# A tryptophan, a glutamate and the helix that joins them

What would you offer a glutamate that sits on a helix, with a methionine, a valine and a histidine close by? The starting binder offers a tryptophan, which can hydrogen-bond to the acid and lay its broad ring over the neighbors. The target is an antitermination protein from Rheinheimera, possibly one domain of it, and the binder is a small helical protein of 63 residues.

Target sequence: MVMSVERLFSRQCPKSITGDPSMFRKSANPMTGEDVLGILGQVQHREPLGAAVLDAQIAQDKNARAKCVGTLQAYLASTGVNDNLAFALAEAATAEVCDSPACKKCHGTGSILSKEHSKFVECPRCNGVGRYIPSQRELHQMVCHLLPAEQAVTRYEFNKKWYDVYMGCVDKLHRAAGQAGQCARVLLDGMDV

Starting binder: DLDRILRLLKYAMFRLEFVGHDFDFRELKSMSSGDLLDLIVDAIFDYTTTRYQRWKKRRKRID

Here is the predicted structure of the unmutated complex.
Amino acid sequence: MVMSVERLFSRQCPKSITGDPSMFRKSANPMTGEDVLGILGQVQHREPLGAAVLDAQIAQDKNARAKCVGTLQAYLASTGVNDNLAFALAEAATAEVCDSPACKKCHGTGSILSKEHSKFVECPRCNGVGRYIPSQRELHQMVCHLLPAEQAVTRYEFNKKWYDVYMGCVDKLHRAAGQAGQCARVLLDGMDV
Amino acid sequence: DLDRILRLLKYAMFRLEFVGHDFDFRELKSMSSGDLLDLIVDAIFDYTTTRYQRWKKRRKRID
């Protein structure tokens, strides 16, 4: 596993072992623990949903996960979705983003080593996704399981009306997580003076 | 606080399997707090970008 950290930082060139060592030294003044706390606090302030998504995904923080569900549910309610359906959609979307297990074949990478060519190819089990993503049918079943029986929606209504609403919720969580990551990167770069 | 940062990095490596690569923990122990935060922030950025791009591609396929 030698050079894994350097390859991660380069992203594009795994052979740049003796490359620019300044990649790991961004400032003449090393960061303190106080500086780290400042950045983390600023990310939570500026991007509260994204920080919650990351905490739920990476640290398995149940309170952060509950915040993701609550934020989505409140958003859906504000658009006129009834509270039970809003919860069911929010819970299902949060489960996809935060709870989805890594693909067992590629271990989350989306690729596997081809024995024939000694190179990485797209994982055939997950089709490059790296994680489980439920089908429309499975989503309909999950959402209806979370609803009172008298409020269940037909498969036709779900596919026509609620599937796109669900996909918007998943998109919102992913974009929020990316915005939190971007926020952290911007703040860190700003401290390299 | 450093322990939280290391916990987050460990979970990111575990959950991502970091594009098929493992970190060398001996190198991580020798890093300063600033270097470690740099690594974690870049890892988080790559993780979120990768998850979003893969999800977007899948969304178009599912319809």
């Amino acid at each position: 596993m030698v050079m894994s950290v350097e390859r991660l930082f380069s992203r594009q060139c795994p052979k740049s072992i003796t490359g620019d060592p300044s990649m790991f030294r961004k400032s003449a003044n090393p960061m303190t623990g106080e500086d780290v706390l400042g950045i983390l606090g600023q990310v939570q302030h500026r991007e509260p949903l994204g920080a919650a998504v990351l905490d739920a995904q990476i640290a398995q923080d149940k309170n952060a996960r509950a915040k993701c569900v609550g934020t989505l549910q409140a958003y859906l309610a504000s658009t006129g979705v009834n509270d039970n359906l809003a919860f069911a959609l929010a819970e299902a979307a949060t489960a996809e983003v935060c709870d989805s297990p890594a693909c067992k074949k590629c271990h989350g990478t989306g690729s596997i080593l081809s024995k024939e060519h000694s190179k990485f190819v797209e994982c055939p089990r997950c089709n490059g996704v790296g994680r489980y993503i439920p089908s429309q049918r499975e989503l309909h079943q999950m959402v209806c399981h979370l609803l009172p029986a008298e409020q269940a929606v037909t498969r036709y209504e779900f596919n026509k009306k609620w599937y796109d609403v669900y996909m918007g919720c998943v998109d919102k969580l992913h974009r929020a997580a990316g915005q939190a990551g971007q926020c952290a990167r911007v703040l860190l770069d700003g401290m390299d003076v | 606080d450093l322990d939280r940062i290391l916990r987050l990095l460990k979970y990111a490596m575990f959950r991502l399997e970091f594009v098929g690569h493992d970190f060398d923990f001996r190198e991580l122990k020798s890093m300063s707090s600033g270097d470690l935060l740099d690594l974690i922030v870049d890892a988080i950025f790559d993780y979120t970008t990768t998850r979003y791009q893969r999800w977007k591609k899948r969304r178009k396929r599912i319809d």

The glutamate is E96 of the target, and the tryptophan is W55 on helix 3 of the binder. That helix carries most of the interface. Y52 reaches the target's D171, R54 hydrogen-bonds to the backbone of the target's 108–128 region, and L37 packs on V36, I39 and L188. Structures and outcomes here are both computed, not measured, so take every effect on binding as a prediction. Each step mutates the template, the best design so far.

## D35S + I62L

What happens when two residues at the edge of the contact area change? Both are on the binder's helix 3: D35 only brushes the target's R25, and I62 only brushes Y163. Would you keep the D35S + I62L variant or drop it? Either way; predicted binding doesn't shift, and the template stays as it was.

S35 and L62 make the same faint contacts as before. The binder settles slightly differently, and L37 loses its packing on L188. With so little touching at either site, a small effect is perhaps unsurprising.

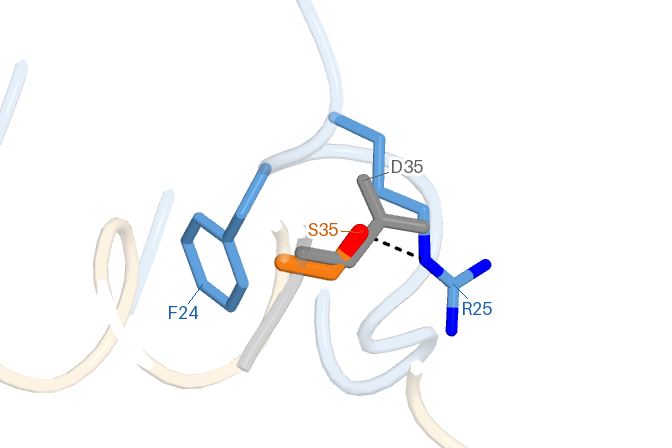
Close-up of D35S, with the old side chain gray, the new one orange, and target residues F24 and R25 blue. Each close-up shows one of several predicted models, with close polar atoms joined by dashes; the text follows the consensus of the predictions, so the two can differ.

## R15K + F23M

Does a loop phenylalanine earn its place? F23 of the binder packs on the target's S4, V5 and L8, while R15 on helix 1 has no steady contact. Tag the R15K + F23M variant: better, worse or tie? Tie, by prediction, so the template is unchanged.

K15 still finds no partner, and M23 loses all three of F23's. In the shifted pose, the binder's L8 gains packing on the target's L40, which may offset some of that loss.

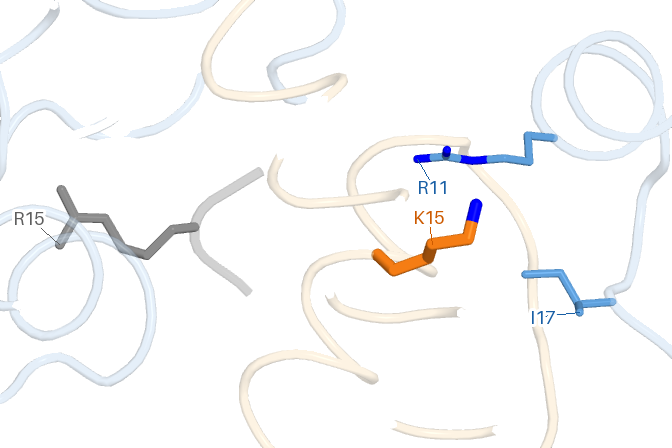
Close-up of R15K, with the old binder laid onto the new pose and target residues R11 and I17 drawn.

## F45E

Here a greasy ring gives way to an acid. F45, on helix 3, packs on the target's Q182, and an arginine, R185, lies nearby. Can you tell me whether F45E improves or worsens binding to the target? It improves it, the model predicts, and E45 joins the template.

E45 now packs on R185 and forms a salt bridge with it. Opposite charges attract, so this new pairing is a likely reason for the gain.

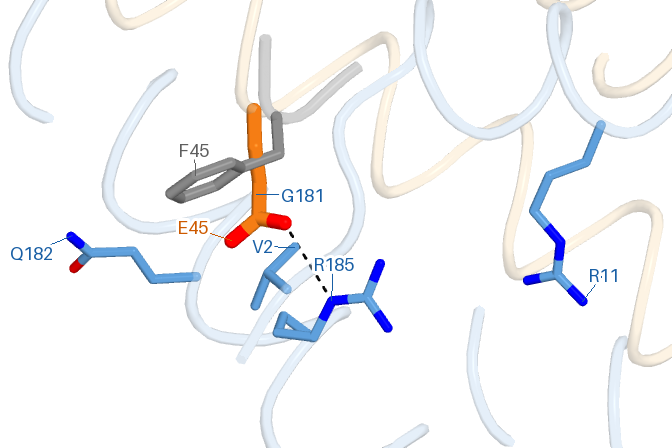
Close-up of F45E, with target residues V2, R11, G181, Q182 and R185 drawn.

## L37Y

Can a nonpolar spot take a larger, aromatic residue? L37, on helix 3, packs on the target's V36 and I39. Would you keep the L37Y variant or drop it? Drop it; predicted binding suffers badly, and L37 stays.

The model no longer places the binder with any confidence, so there are no new contacts to read. Tyrosine is bulkier than leucine and adds a polar hydroxyl, which probably suits these aliphatic neighbors poorly.

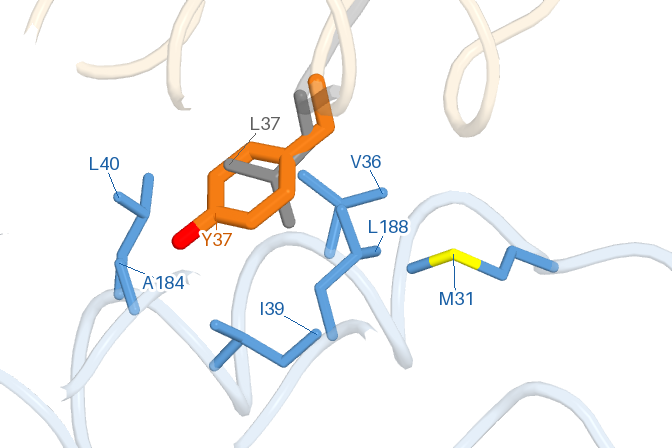
Close-up of L37Y, with target residues M31, V36, I39, L40, A184 and L188 drawn.

## R7M + R51K

Now two arginines change together. R7, on helix 1, forms salt bridges with the target's D55 and D61. R51, on helix 3, hydrogen-bonds to the backbone of V97 and packs on H174 and R131, the latter a like charge. Tag the R7M + R51K variant: better, worse or tie? Worse, and by a wide margin in the prediction; the template holds.

The binding position becomes uncertain, so neither new side chain can be assigned contacts. Methionine has no charge to offer the two aspartates, which may contribute, but the pair can't be separated.

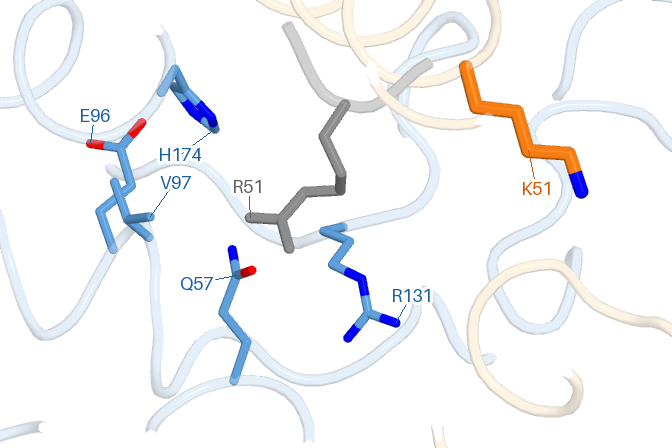
Close-up of R51K, with the variant laid onto the earlier design's pose and target residues Q57, E96, V97, R131 and H174 drawn.

## D35R + D42L + Y47F + R54A

What if four helix 3 residues change at once? D35 has no steady contact, and Y47 only grazes the target's Q57 and R131. D42 forms a salt bridge with R185, and R54 packs on V129 while hydrogen-bonding to the backbone of G108, T109 and G128. Can you tell me whether D35R + D42L + Y47F + R54A improves or worsens binding? It worsens it greatly, according to the model, and all four mutations are left behind.

Again no trustworthy placement emerges. Leucine can't replace D42's charge, nor alanine R54's hydrogen bonds, so those losses are plausible causes. Which matters more remains open.

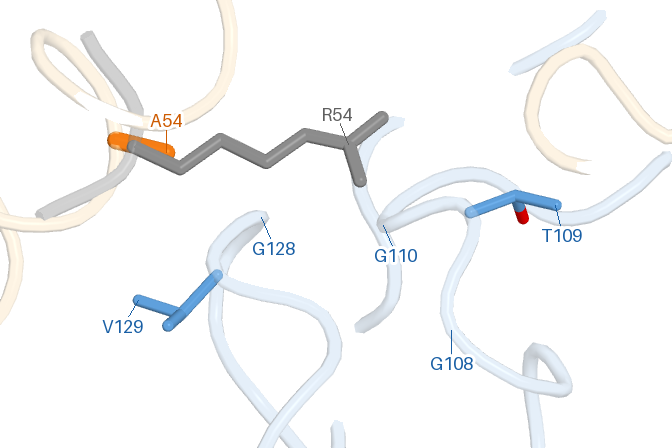
Close-up of R54A, with target residues G108, T109, G110, G128 and V129 drawn.

## M31Q

Can a residue matter without touching its partner? The binder's own M31 sits in a loop and has no steady contact with the target. Would you keep the M31Q variant or drop it? Drop it; the predicted loss is large, and M31 remains.

The model can't settle on a pose for the variant. Contacts don't explain this result, since the old residue had none to lose.

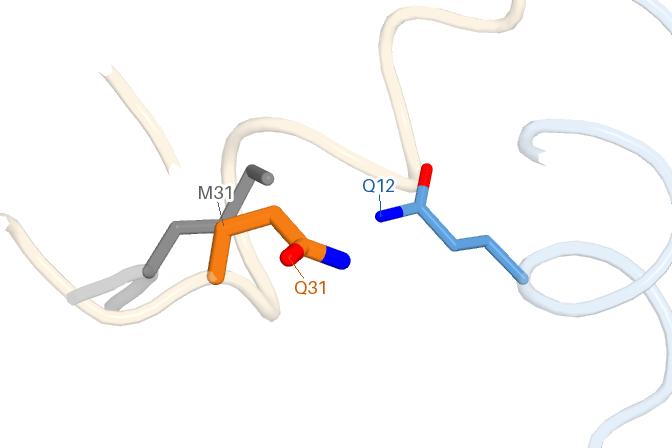
Close-up of M31Q, with the variant laid onto the earlier design's pose and target residue Q12 drawn.

## E27Q + R51W

R51 returns, this time facing a large aromatic replacement. It still bonds to V97's backbone and packs on R131 and H174 of the target. Its companion, E27 on helix 2, just grazes Q12. Tag the E27Q + R51W variant: better, worse or tie? Worse, with a large predicted drop, so the template doesn't move.

No dependable pose comes out, so the new contacts are unknown. Tryptophan's bulk may be hard to fit at position 51, though E27Q changes alongside it.

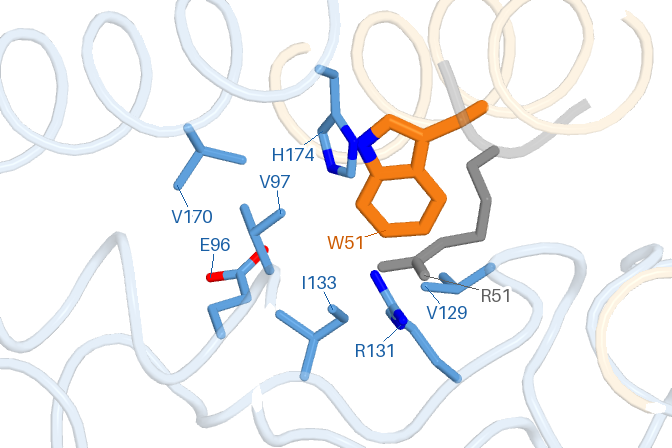
Close-up of R51W, with target residues E96, V97, V129, R131, I133, V170 and H174 drawn.

## K10M + R15L

Would helix 1 do better with less charge? K10 packs on the target's A59, and R15 has no steady partner. Can you tell me whether K10M + R15L improves or worsens binding? It improves it, by prediction, and both mutations enter the template.

M10 keeps the packing on A59, and L15 now packs on I58. Elsewhere, Y47 gains packing on L54 and Q57 and a hydrogen bond to Q57. Nonpolar side chains probably suit A59 and I58 well, but the two mutations share the credit.

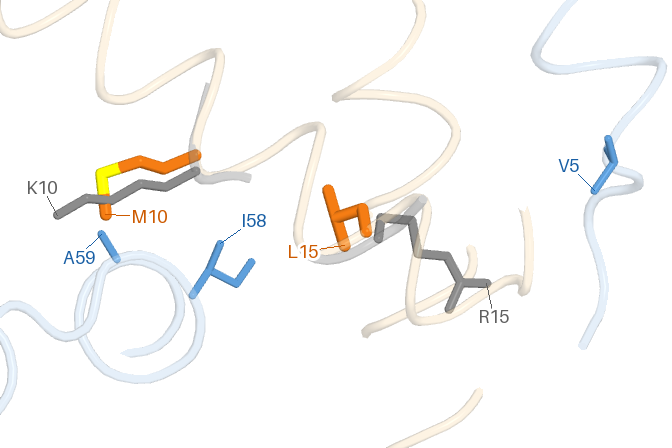
Close-up of K10M + R15L, with target residues V5, I58 and A59 drawn.

## F18L

How much ring does the end of helix 1 need? F18 packs on the target's M1. Would you keep the F18L variant or drop it? Either way; the model sees no real change in binding, and F18 stays.

L18 packs on I58 instead. As the pose shifts, R7 loses its salt bridges with D55 and D61, and M10 loses A59. The new contact and the losses may roughly cancel.

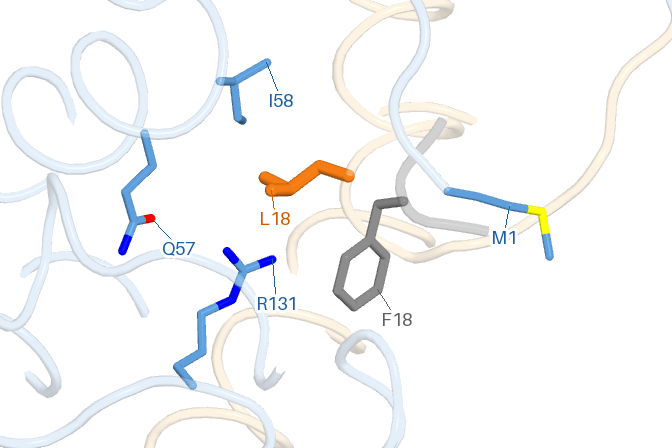
Close-up of F18L, with target residues M1, Q57, I58 and R131 drawn.

## F14G

What is left when a ring is removed entirely? F14, on helix 1, packs on the target's I58. Tag the F14G variant: better, worse or tie? Worse, and far worse in the prediction; F14 stays.

G14 scarcely meets I58. R4 gains a salt bridge with E34, and L8 packs on V36, but R7 loses both its aspartates and M10 loses A59. Glycine has no side chain to pack with, a likely root of the damage.

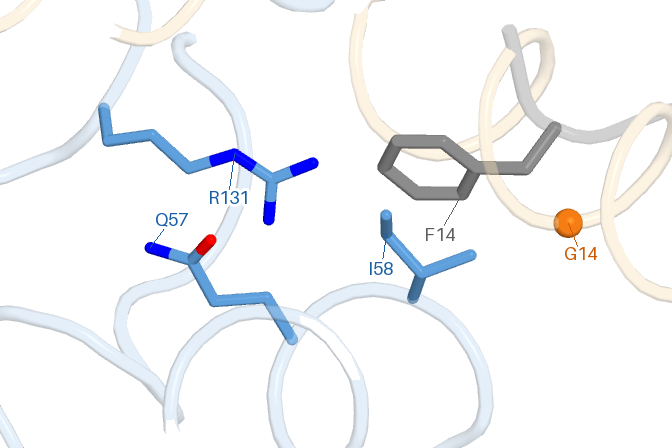
Close-up of F14G, with target residues Q57, I58 and R131 drawn.

## F18A

Position 18 comes up again, now with a much smaller replacement. F18 still packs on the target's M1. Can you tell me whether F18A improves or worsens binding? The prediction says it improves it, and A18 is carried forward.

A18 only skims G108 and T109. L39 gains packing on F9, while Y11 loses L54 and K57 loses a salt bridge with E122. The contacts are too mixed to explain the gain, though a large ring seems unnecessary here.

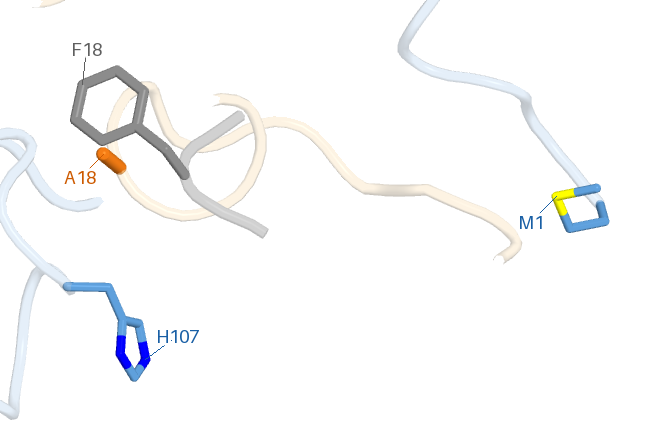
Close-up of F18A, with target residues M1 and H107 drawn.

## V19K + G34D + L37V + E45D

Are close relatives interchangeable? On helix 3, L37 packs on the target's V36, I39 and L188, and E45 pairs with R185. G34 lightly touches M31 and V36, and V19 on helix 1 lightly touches T109. Would you keep the V19K + G34D + L37V + E45D variant or drop it? Drop it; predicted binding falls sharply, and the template is kept.

D34 packs on P30 and M31 and hydrogen-bonds to M31's backbone. V37 loses I39, K19 touches nothing steadily, and D45 hydrogen-bonds to Q182 instead of pairing with R185. Y11 gains L54, but F14 and Y47 lose Q57. Aspartate is shorter than glutamate, which may cost the R185 pairing, but four mutations share the blame.

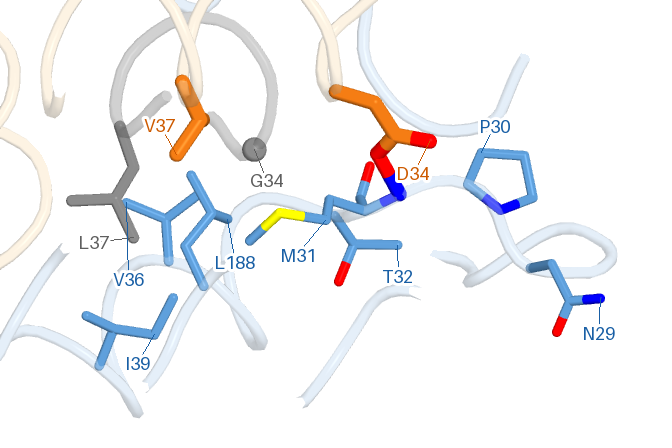
Close-up of L37V and G34D, with target residues N29, P30, M31, T32, V36, I39 and L188 drawn.

## L9I

Leucine and isoleucine have the same atoms, differently branched. L9, on helix 1, has no steady contact with the target. Tag the L9I variant: better, worse or tie? Worse, the model expects, so L9 stays.

I9 touches nothing steadily either. Yet the pose shifts: R7 loses its salt bridge with D55, Y11 its hydrogen bond to D55, and M10 its packing on A59. The effect is probably indirect, perhaps through the changed side-chain shape.

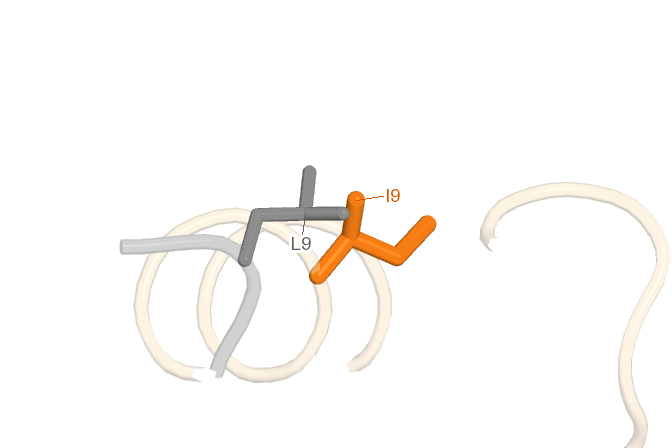
Close-up of L9I, with no target residue close enough to be drawn.

## V19Q + R51Q + K57R + R58H

Can position 51 accept anything but arginine? R51 bonds to V97's backbone and packs on H174 and the like-charged R131. R58, also on helix 3, packs on V129 and I133. V19 lightly touches T109, and K57 has no steady contact. Can you tell me whether V19Q + R51Q + K57R + R58H improves or worsens binding? It improves it, by prediction, and all four join the template.

Q51 only grazes R131 and H174, Q19 grazes C13, R57 stays unpartnered, and H58 keeps both its neighbors. R7 gains A59, and Y11 gains packing on L54 and a hydrogen bond to its backbone. F14 loses Q57, L15 loses I58, and D38 loses a salt bridge with R185. Glutamine removes a positive charge near R131 while staying polar, which may help, but this set doesn't isolate it.

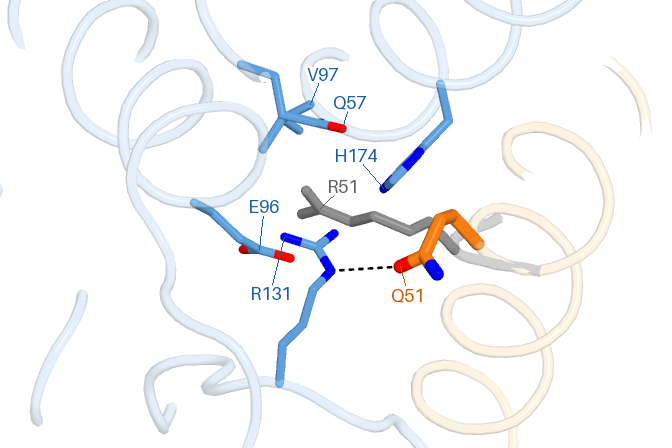
Close-up of R51Q, with target residues Q57, E96, V97, R131 and H174 drawn.

## M10K + F14G + D38V + H58K

What if helix 1 regains a charge and loses a ring? M10 packs on the target's A59 and F14 on I58. On helix 3, D38 lightly touches M31 and L188, and H58 packs on V129 and I133. Would you keep the M10K + F14G + D38V + H58K variant or drop it? Drop it; a large predicted loss follows, and the template stands.

K10 loses A59, and G14 barely reaches I58. V38 packs on L188, K58 keeps its neighbors, L15 regains I58, and Y47 hydrogen-bonds to R131. R7 loses A59 and its D61 salt bridge, and S33 loses V36. Losing F14's ring is a likely contributor, since F14G alone did similar harm in an earlier template.

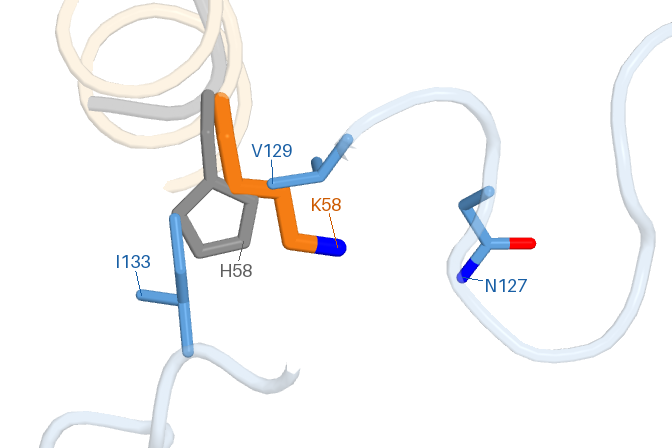
Close-up of H58K, with target residues N127, V129 and I133 drawn.

## The best design

The template that took in V19Q + R51Q + K57R + R58H is the overall best, and it is predicted to bind far better than the starting design.

Final binder: DLDRILRLLMYAMFLLEAQGHDFDFRELKSMSSGDLLDLIVDAIEDYTTTQYQRWKRHRKRID

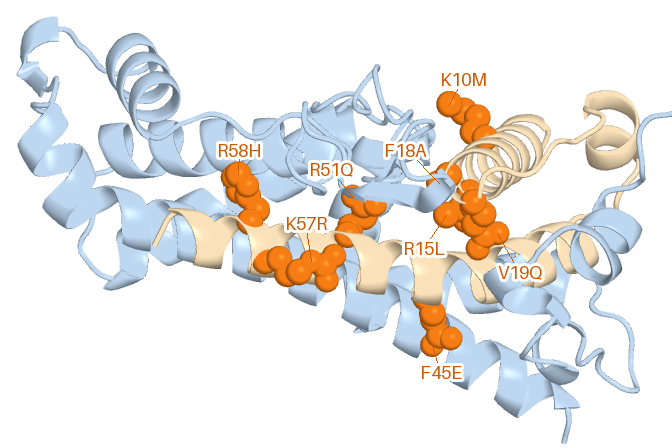
The whole final complex, with the target pale blue, the binder pale orange, and the side chains that differ from the start shown as orange spheres.

## What this target wants from a binder

Where should the next binder spend its effort? On helix 1, the predictions favor an aromatic ring at 14 against I58; glycine there is the clearest thing to avoid. They favor nonpolar residues at 10 and 15, tested together, and a small residue at 18. Arginine at 7 suits D55 and D61, though its replacement was tried only in company.

On helix 3, keep leucine at 37 and avoid tyrosine. Favor glutamate at 45 to meet R185; aspartate looks doubtful, but only from a combined step. At 51, glutamine appears in a winning set, while lysine and tryptophan appear in losing ones. Position 58 stays on V129 and I133 as arginine, histidine or lysine, so its best choice is open. D42 and R54 have clear polar partners but were never changed alone, and Y52 and W55 were never changed at all: sensible to keep, not proven essential.

Finally, treat L9 and M31 of the binder with care. Neither steadily touches the target, yet the predictions favor leaving both alone.